The target was an RNase H type-1 domain-containing protein from the Asgard group of archaea, and the binder was a nanobody (VHH) of 113 residues. Binder residues were numbered sequentially along the chain shown, not by an antibody scheme.

Target sequence: MVIKAYTSGDCTAGYGVWQYNVEHEDPITGESIEISDRGTSSGTTSRQMKLMAILRALDKIQSLEFEDTQVKLWSDCHWCVKCLTKEYDCVSDNKFKEDKVTRGYVQYLQEIWWKAEGLHVEYRILE
Starting nanobody: QVQLQESGGGLVQAGGSLRLSCAASGNNSRRYSRGWYRQAPGKEREFVAAIMRRGSTLYADSVKGRFTISRDNAKNTVYLQMNSLKPEDTAVYYCASGFRGYWGQGTQVTVSS

Predicted structure:
């Protein structure tokens, strides 16, 4: 099964929004199915909302329980994609990164990797 | 199908300890990494801790140093040891799997001052 996910997030004046669209074919009818969701959060950053969108999309994909699932996931966050693919080394132990903001992003990245366990996820930059 | 069953919740005084358990059953359930989320009244569900299939652990900043996640593969059970509990830890705690997104029913933890 190949599933496509499109994710985005933004934060304006402390008001954060995340959203995703997940596409797959109905395994019985071959019909294209789209599943969308969005959420809001306060006291966040745009990067956190972009990471949350990825996390929520993966949660939804896992709930579909398809076998042998390949996921193509687009994000509007260049930095998020580079971290998730490990092209950037964005995860560190506590010895060298004491910045609360960076630690918050690391937790999201690790949670995404946990939720991607057992999937084959190709992360792509939107545009 | 995989089923997740939480236990060990309850009422405890601030500064006290509880250990939550998450037993998994069902076909191939031993292959699923598990973690904990919690949800306080009026708040969004938040990540607490997870243990990966290879044994590495993840913790939310709010619980680091106080909570410990561990696994007993023989019992197919994941534990959350919660020490130095605070009133703000009061929530329903849910066990979840990383793969396939299975969830337990939740167990209440209440920390009184």

Every pose, contact and change in binding described here is a computational model's prediction; none of it was observed in an experiment.

In its modelled pose, the starting nanobody sat on a patch formed by target helix residues, including Q107, Q110, E111, W113, W114, K115 and E117, and by a loop carrying E65 and E67. Binder framework residues Y37 and F47 lay against target E111 and W114, and D61 formed a salt bridge with target R103. From CDR1, S33 hydrogen-bonded to target W114 and E117. In CDR2, A50 and M52 rested on target W114, R53 on E117 and L58 on Q110. In CDR3, the backbones of S97 and G98 bonded to target K115 and Q62, F99 touched G118, Y102 lay against E65, and R100 formed a salt bridge with E67. Each variant below was built on the current lead, meaning the best design up to that point.

Binding was evaluated for S97G, F99Y and Y102N, three CDR3 replacements made together, which were predicted to hurt it badly. In the lead, the S97 backbone bonded to target K115, F99 sat against G118 and Y102 lay against E65. The model could not place the variant reliably, so its new contacts cannot be read. One possible factor is that asparagine is smaller than tyrosine and offers less surface to E65, but the three effects were not separated. The starting design stayed in the lead.

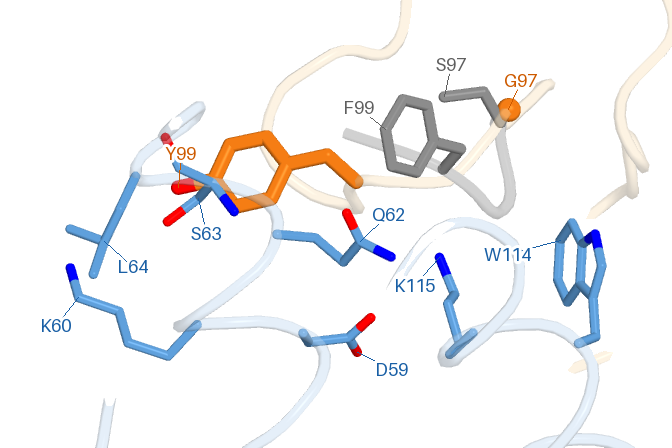
S97G and F99Y on the earlier design's pose, with the old side chains gray, the new ones orange and target residues, including Q62, W114 and K115, blue. Only one of the repeated predictions is pictured each time, with dashes for its possible hydrogen bonds; the discussion ignores those that don't recur across predictions.

Predicted affinity for the target after R54G and Y59N in CDR2 together with G98N in CDR3: improved. R54 had no steady contact before or after, and position 59 had only a light one, shifting from target Q107 to Q110. At position 98, the backbone bond to target Q62 remained, while the new asparagine side chain lay on W114 and hydrogen-bonded to its backbone and to E117. Asparagine's small polar side chain probably suits this mixed aromatic and polar spot, though the gain belongs to the set. It came despite the loss of the S97 backbone bond to K115 and of contacts from Y37 to K115 and F47 to Q107. All three replacements were carried forward.

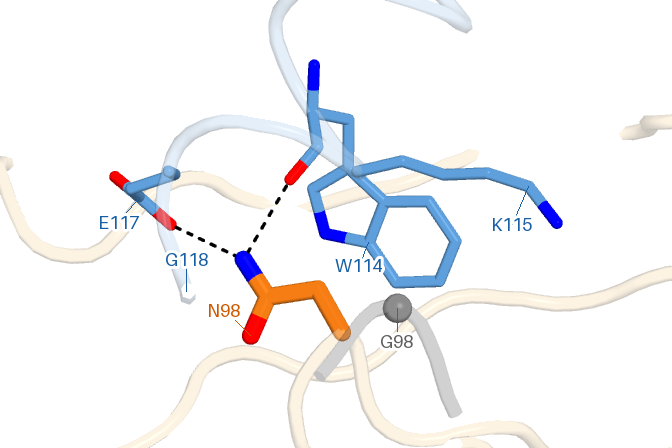
G98N in CDR3, drawn with target residues W114, K115, E117 and G118.

It was the variant with S33T in CDR1 and N98D in CDR3 whose binding was assessed next, and that binding was predicted to be far weaker than that of the current lead. S33 had hydrogen-bonded to target W114 and E117, and N98 had bonded to Q62, W114 and E117. No trustworthy arrangement emerged for the variant. Aspartate is negatively charged, so repulsion from acidic E117 is a plausible cause, but S33T was changed at the same time. Neither replacement was kept.

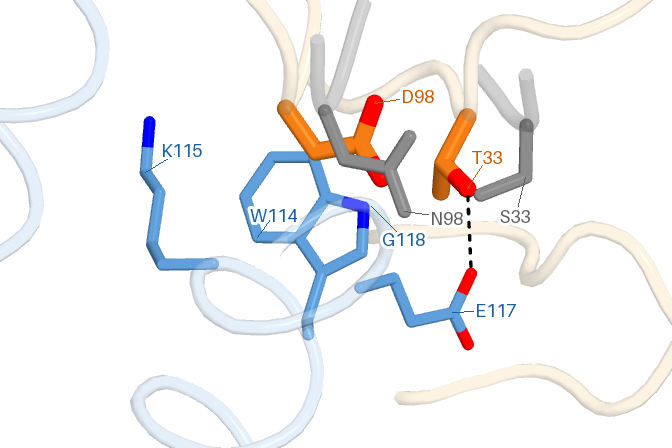
S33T and N98D, drawn with target residues W114, K115, E117 and G118.

From what the model says, M52R, a single CDR2 replacement, likely diminished binding. M52 had rested on both target W114 and E117; R52 kept the contact with E117 but lost the one with W114. The arginine's positive charge might have been expected to suit acidic E117, so the result suggests that nonpolar cover over the tryptophan mattered more here. M52 was retained.

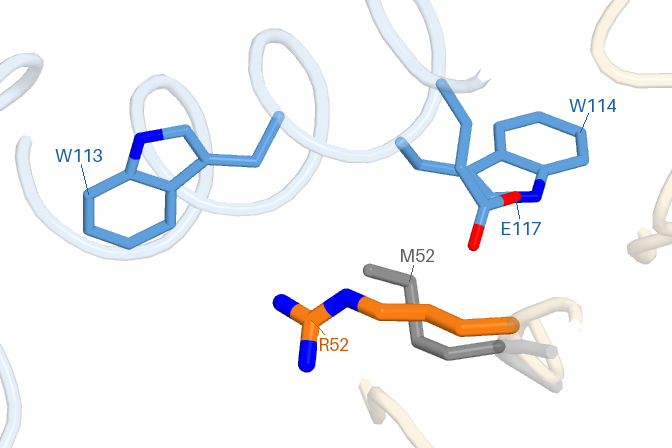
M52R in CDR2, drawn with target residues W113, W114 and E117.

The interface with the target after R53P, also a lone CDR2 replacement, was predicted to be far less stable. R53 had lain against target E117 and bonded to it through its backbone. With proline there, the model gave no dependable pose. Proline is uncharged, so losing a positive charge beside acidic E117 may have contributed. R53 stayed in the lead.

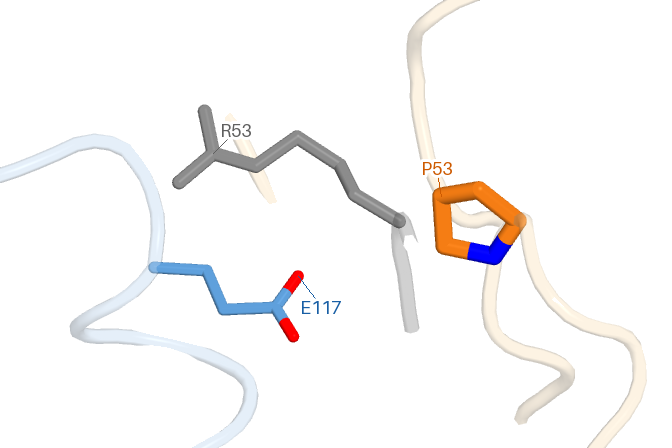
R53P in CDR2, drawn with target residue E117.

Binding was evaluated for A96F, at the base of CDR3, which was predicted to hurt it severely. A96 made only a light contact with target W114, so little direct interaction was at stake. The variant's pose was too uncertain to interpret, but phenylalanine is much larger than alanine and may simply not have fitted in this space. The alanine was kept.

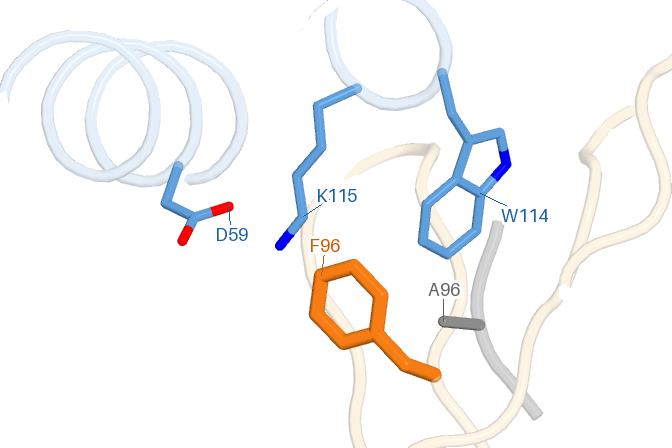
A96F in CDR3, drawn with target residues D59, W114 and K115.

Predicted affinity for the target after S29A in CDR1 and M52F in CDR2: improved. Position 29 had no steady target contact with either residue. At position 52, methionine had touched target W114 and E117, whereas phenylalanine touched W113 as well. The I51 backbone gained a bond to W114 and D61 settled against R103, while S33 lost its hydrogen bond to W114. A broad aromatic side chain plausibly suits a surface with two tryptophans, although S29A was not tested separately. Both replacements joined the lead.

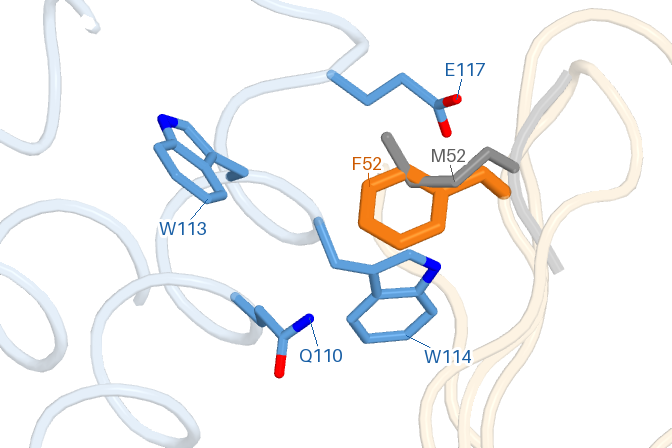
M52F in CDR2, drawn with target residues Q110, W113, W114 and E117.

It was the variant with S33T in CDR1, F52N in CDR2 and G101E in CDR3 whose binding was assessed next, and that binding was predicted to be far weaker than that of the current lead. S33 had sat against target W114 and bonded to E117, F52 had covered W113, W114 and E117, and G101 had lightly touched Q62. The model lost confidence in where the variant sat. Swapping phenylalanine for small, polar asparagine probably removed nonpolar cover from the tryptophans, but the shares of the three changes are unknown. None was kept.

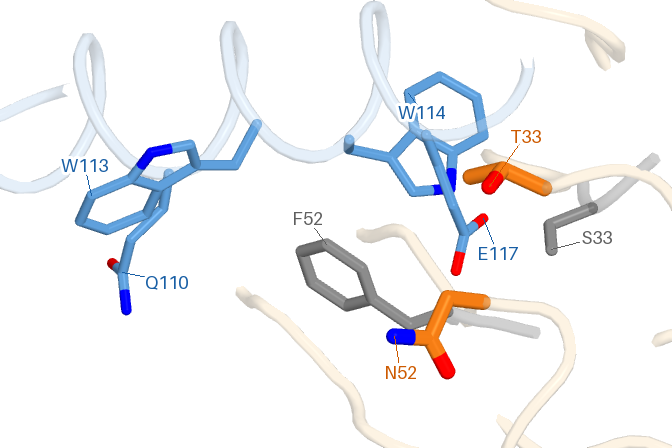
S33T and F52N on the earlier design's pose, drawn with target residues Q110, W113, W114 and E117.

From what the model says, R31Y in CDR1, F52N in CDR2 and N98D in CDR3 together likely diminished binding by a large margin. R31 had no steady contact to lose. F52 had spanned target W113, W114 and E117, and N98 had held Q62, W114 and E117. The variant had no reliable pose. A weaker nonpolar patch and an added negative charge near E117 are both reasonable suspects, and the combination cannot tell them apart. The lead was unchanged.

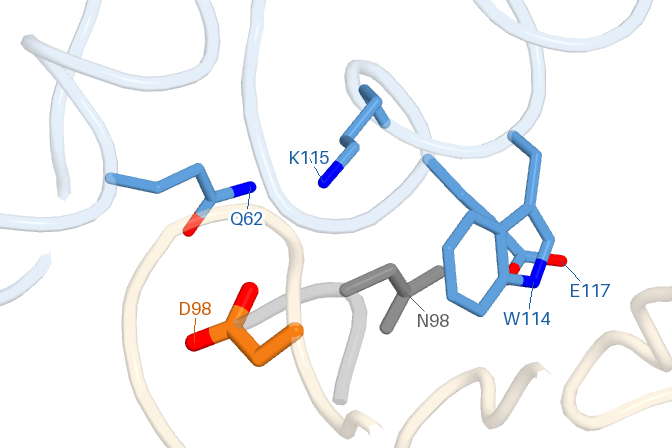
N98D on the earlier design's pose, drawn with target residues Q62, W114, K115 and E117.

The interface with the target after N98Y and R100K, both in CDR3, was predicted to be far less stable. N98 had lain on target W114 and bonded to Q62, to E117 and to the W114 backbone; R100 had bonded to Q62 through its own backbone, rested on E65 and formed a salt bridge with E67. What replaced these contacts could not be determined with confidence. Tyrosine's bulk may have been too much for the space asparagine filled, since lysine at least preserved the positive charge at position 100. Both original residues remained.

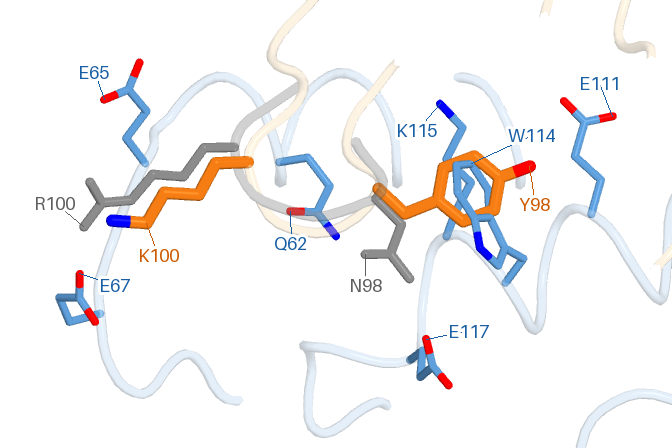
N98Y and R100K on the earlier design's pose, drawn with target residues including Q62, E65, E67, W114 and E117.

Binding was evaluated for F52N in CDR2 with N98D in CDR3, which were predicted to hurt it greatly. The contacts at risk were those of F52 with target W113, W114 and E117, and those of N98 with Q62, W114 and E117. Again no usable pose resulted. Less nonpolar surface and a new negative charge near E117 could each have done harm; this pair does not show which did more. Phenylalanine and asparagine were kept.

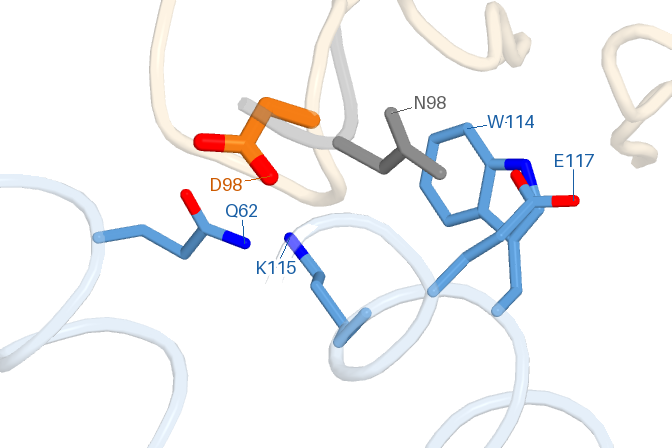
N98D on the earlier design's pose, drawn with target residues Q62, W114, K115 and E117.

Predicted affinity for the target after F52L in CDR2 and R100K in CDR3: greatly reduced. L52 still touched target W114 and E117 but no longer W113. K100 rested on E65 and formed a salt bridge with it, while the salt bridge to E67 and the backbone bond to Q62 disappeared. S33 regained a hydrogen bond to W114 and L58 reached W114, but the I51 backbone bond to W114 and a salt bridge between binder E44 and target R56 were lost. Leucine lacks phenylalanine's aromatic ring, which may have weakened the tryptophan contact. The blame cannot be divided, and neither replacement was kept.

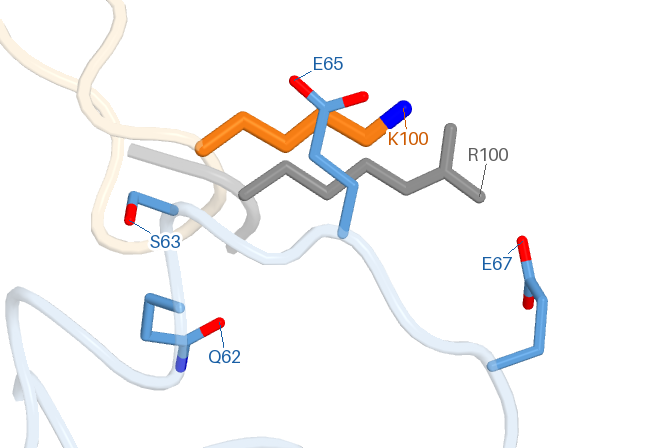
R100K in CDR3, drawn with target residues Q62, S63, E65 and E67.

It was the R100Y variant, a single CDR3 replacement, whose binding was assessed next, and that binding was predicted to be weaker than that of the current lead. R100 had rested on target E65, paired with E67 and bonded to Q62 through its backbone; Y100 only grazed Q62 and S63. Y37 also lost its contact with E111 and its hydrogen bond to K115, outweighing a new S33 bond to W114 and a new F99 contact with Q62. Uncharged tyrosine cannot form arginine's salt bridge with the acidic loop, a likely part of the cost. R100 was retained.

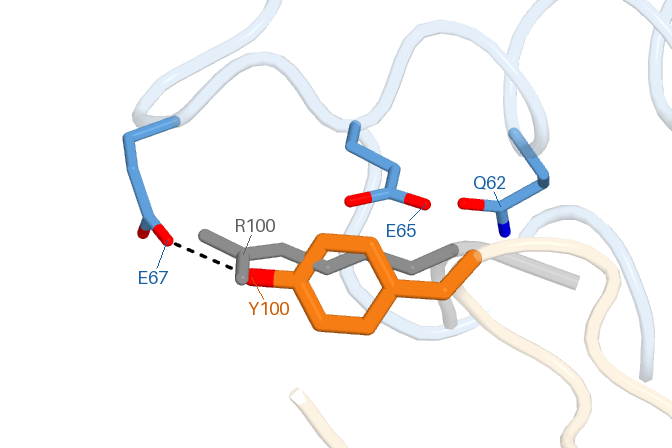
R100Y in CDR3, drawn with target residues Q62, E65 and E67.

From what the model says, S33G, a lone CDR1 replacement, likely enhanced binding. S33 had sat against target W114 and hydrogen-bonded to E117; G33 made only slight contact with either. The listed contacts therefore do not explain the gain. Glycine's small size may have relieved crowding, but that is a guess. The glycine was carried forward.

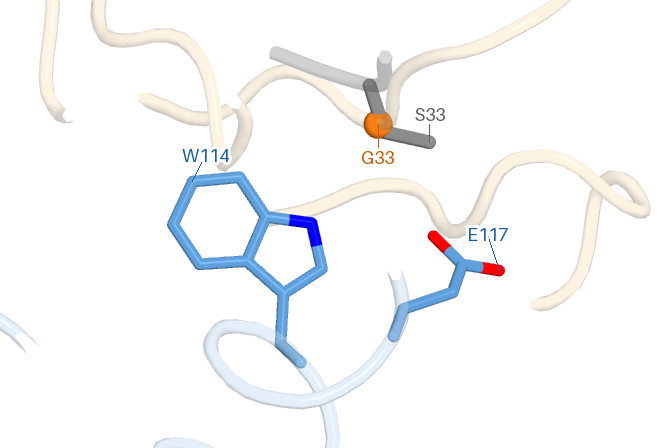
S33G in CDR1, drawn with target residues W114 and E117.

The interface with the target after R53H in CDR2 with N98D and G101E in CDR3 was predicted to be far less stable. R53 had kept a backbone bond to target E117, N98 its bonds to Q62, W114 and E117, and G101 a faint touch on Q62. The new pose was not credible enough to describe. Two added negative charges near a target surface containing E65 and E117 offer a plausible electrostatic reason, but the three changes were not separated. All were dropped.

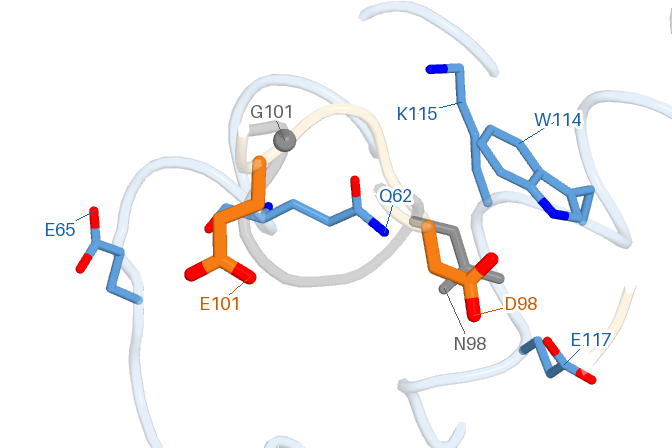
N98D and G101E on the earlier design's pose, drawn with target residues Q62, E65, W114, K115 and E117.

Binding was evaluated for L58E in CDR2 with N98F and F99Q in CDR3, which were predicted to hurt it severely. L58 had lain against target Q110, N98 had held Q62, W114 and E117, and F99 had lightly met Q62. The model could not settle on a pose. Phenylalanine cannot replace the hydrogen bonds of asparagine's side chain, a probable loss at position 98, though the other two changes may also have mattered. The lead stood.

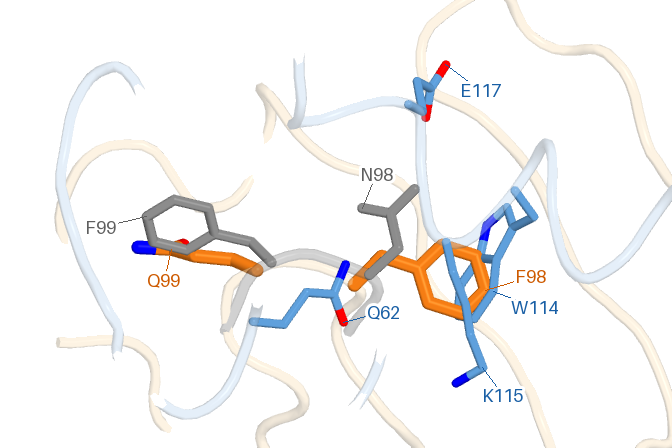
N98F and F99Q on the earlier design's pose, drawn with target residues Q62, W114, K115 and E117.

Predicted affinity for the target after F52L in CDR2 and R100Q in CDR3: greatly reduced. L52 kept target W114 and E117 but lost W113, and the I51 backbone bond to W114 vanished. R100 had rested on E65 and formed a salt bridge with it; Q100 still rested there and hydrogen-bonded to the E65 backbone. Neutral glutamine could not keep the salt bridge, a likely contributor alongside the smaller hydrophobic contact at position 52. Neither replacement was adopted.

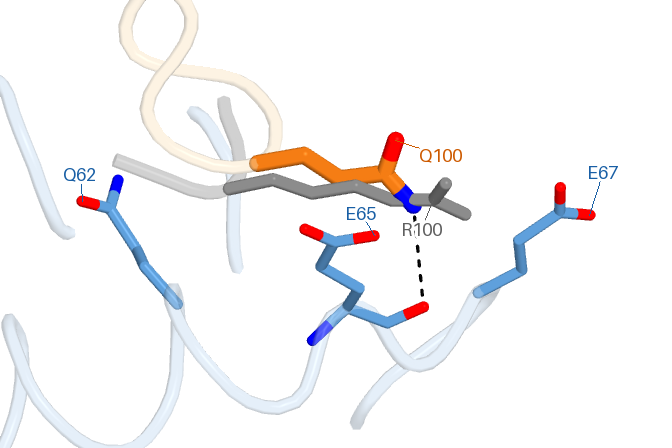
R100Q in CDR3, drawn with target residues Q62, E65 and E67.

The best design overall was therefore the lead containing S29A, S33G, M52F, R54G, Y59N and G98N. It was predicted to bind far better than the starting nanobody, with moderate confidence in its modelled interface.

Final nanobody: QVQLQESGGGLVQAGGSLRLSCAASGNNARRYGRGWYRQAPGKEREFVAAIFRGGSTLNADSVKGRFTISRDNAKNTVYLQMNSLKPEDTAVYYCASNFRGYWGQGTQVTVSS

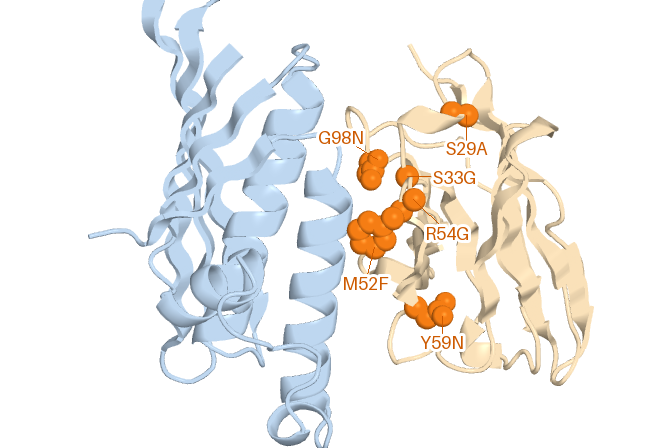
The whole final complex, with the target pale blue, the binder pale orange and the side chains that differ from the start shown as orange spheres.

The predictions favor a binder that covers target W113 and W114 with a large nonpolar side chain at position 52. Phenylalanine was the best residue seen there; arginine alone was worse, and asparagine or leucine appeared only in losing combinations. At position 98, they favor asparagine, whose small polar side chain met W114 and E117. Aspartate, tyrosine and phenylalanine all failed there, though always alongside other changes, so added charge or bulk is best treated as a risk, not a proven fault.

Near the acidic loop with E65 and E67, the predictions favor arginine at position 100. Tyrosine alone was worse, and lysine and glutamine lost in company, which suggests that positive charge helps but may not be enough. Arginine is also favored at position 53 beside E117: proline alone was strongly unfavorable, while histidine was tried only in a group. Small residues are favored at positions 33 and 96, where glycine improved on serine and phenylalanine replaced alanine at a heavy cost. Threonine at 33 failed only in combinations.

Y37 and F47 against E111, L58 against Q110 and D61 paired with R103 complete the final modelled interface and are reasonable to preserve, although only L58 was varied, and never alone. The contributions of S29A, R54G and Y59N remain unresolved, since each arrived with a replacement that made clearer contacts.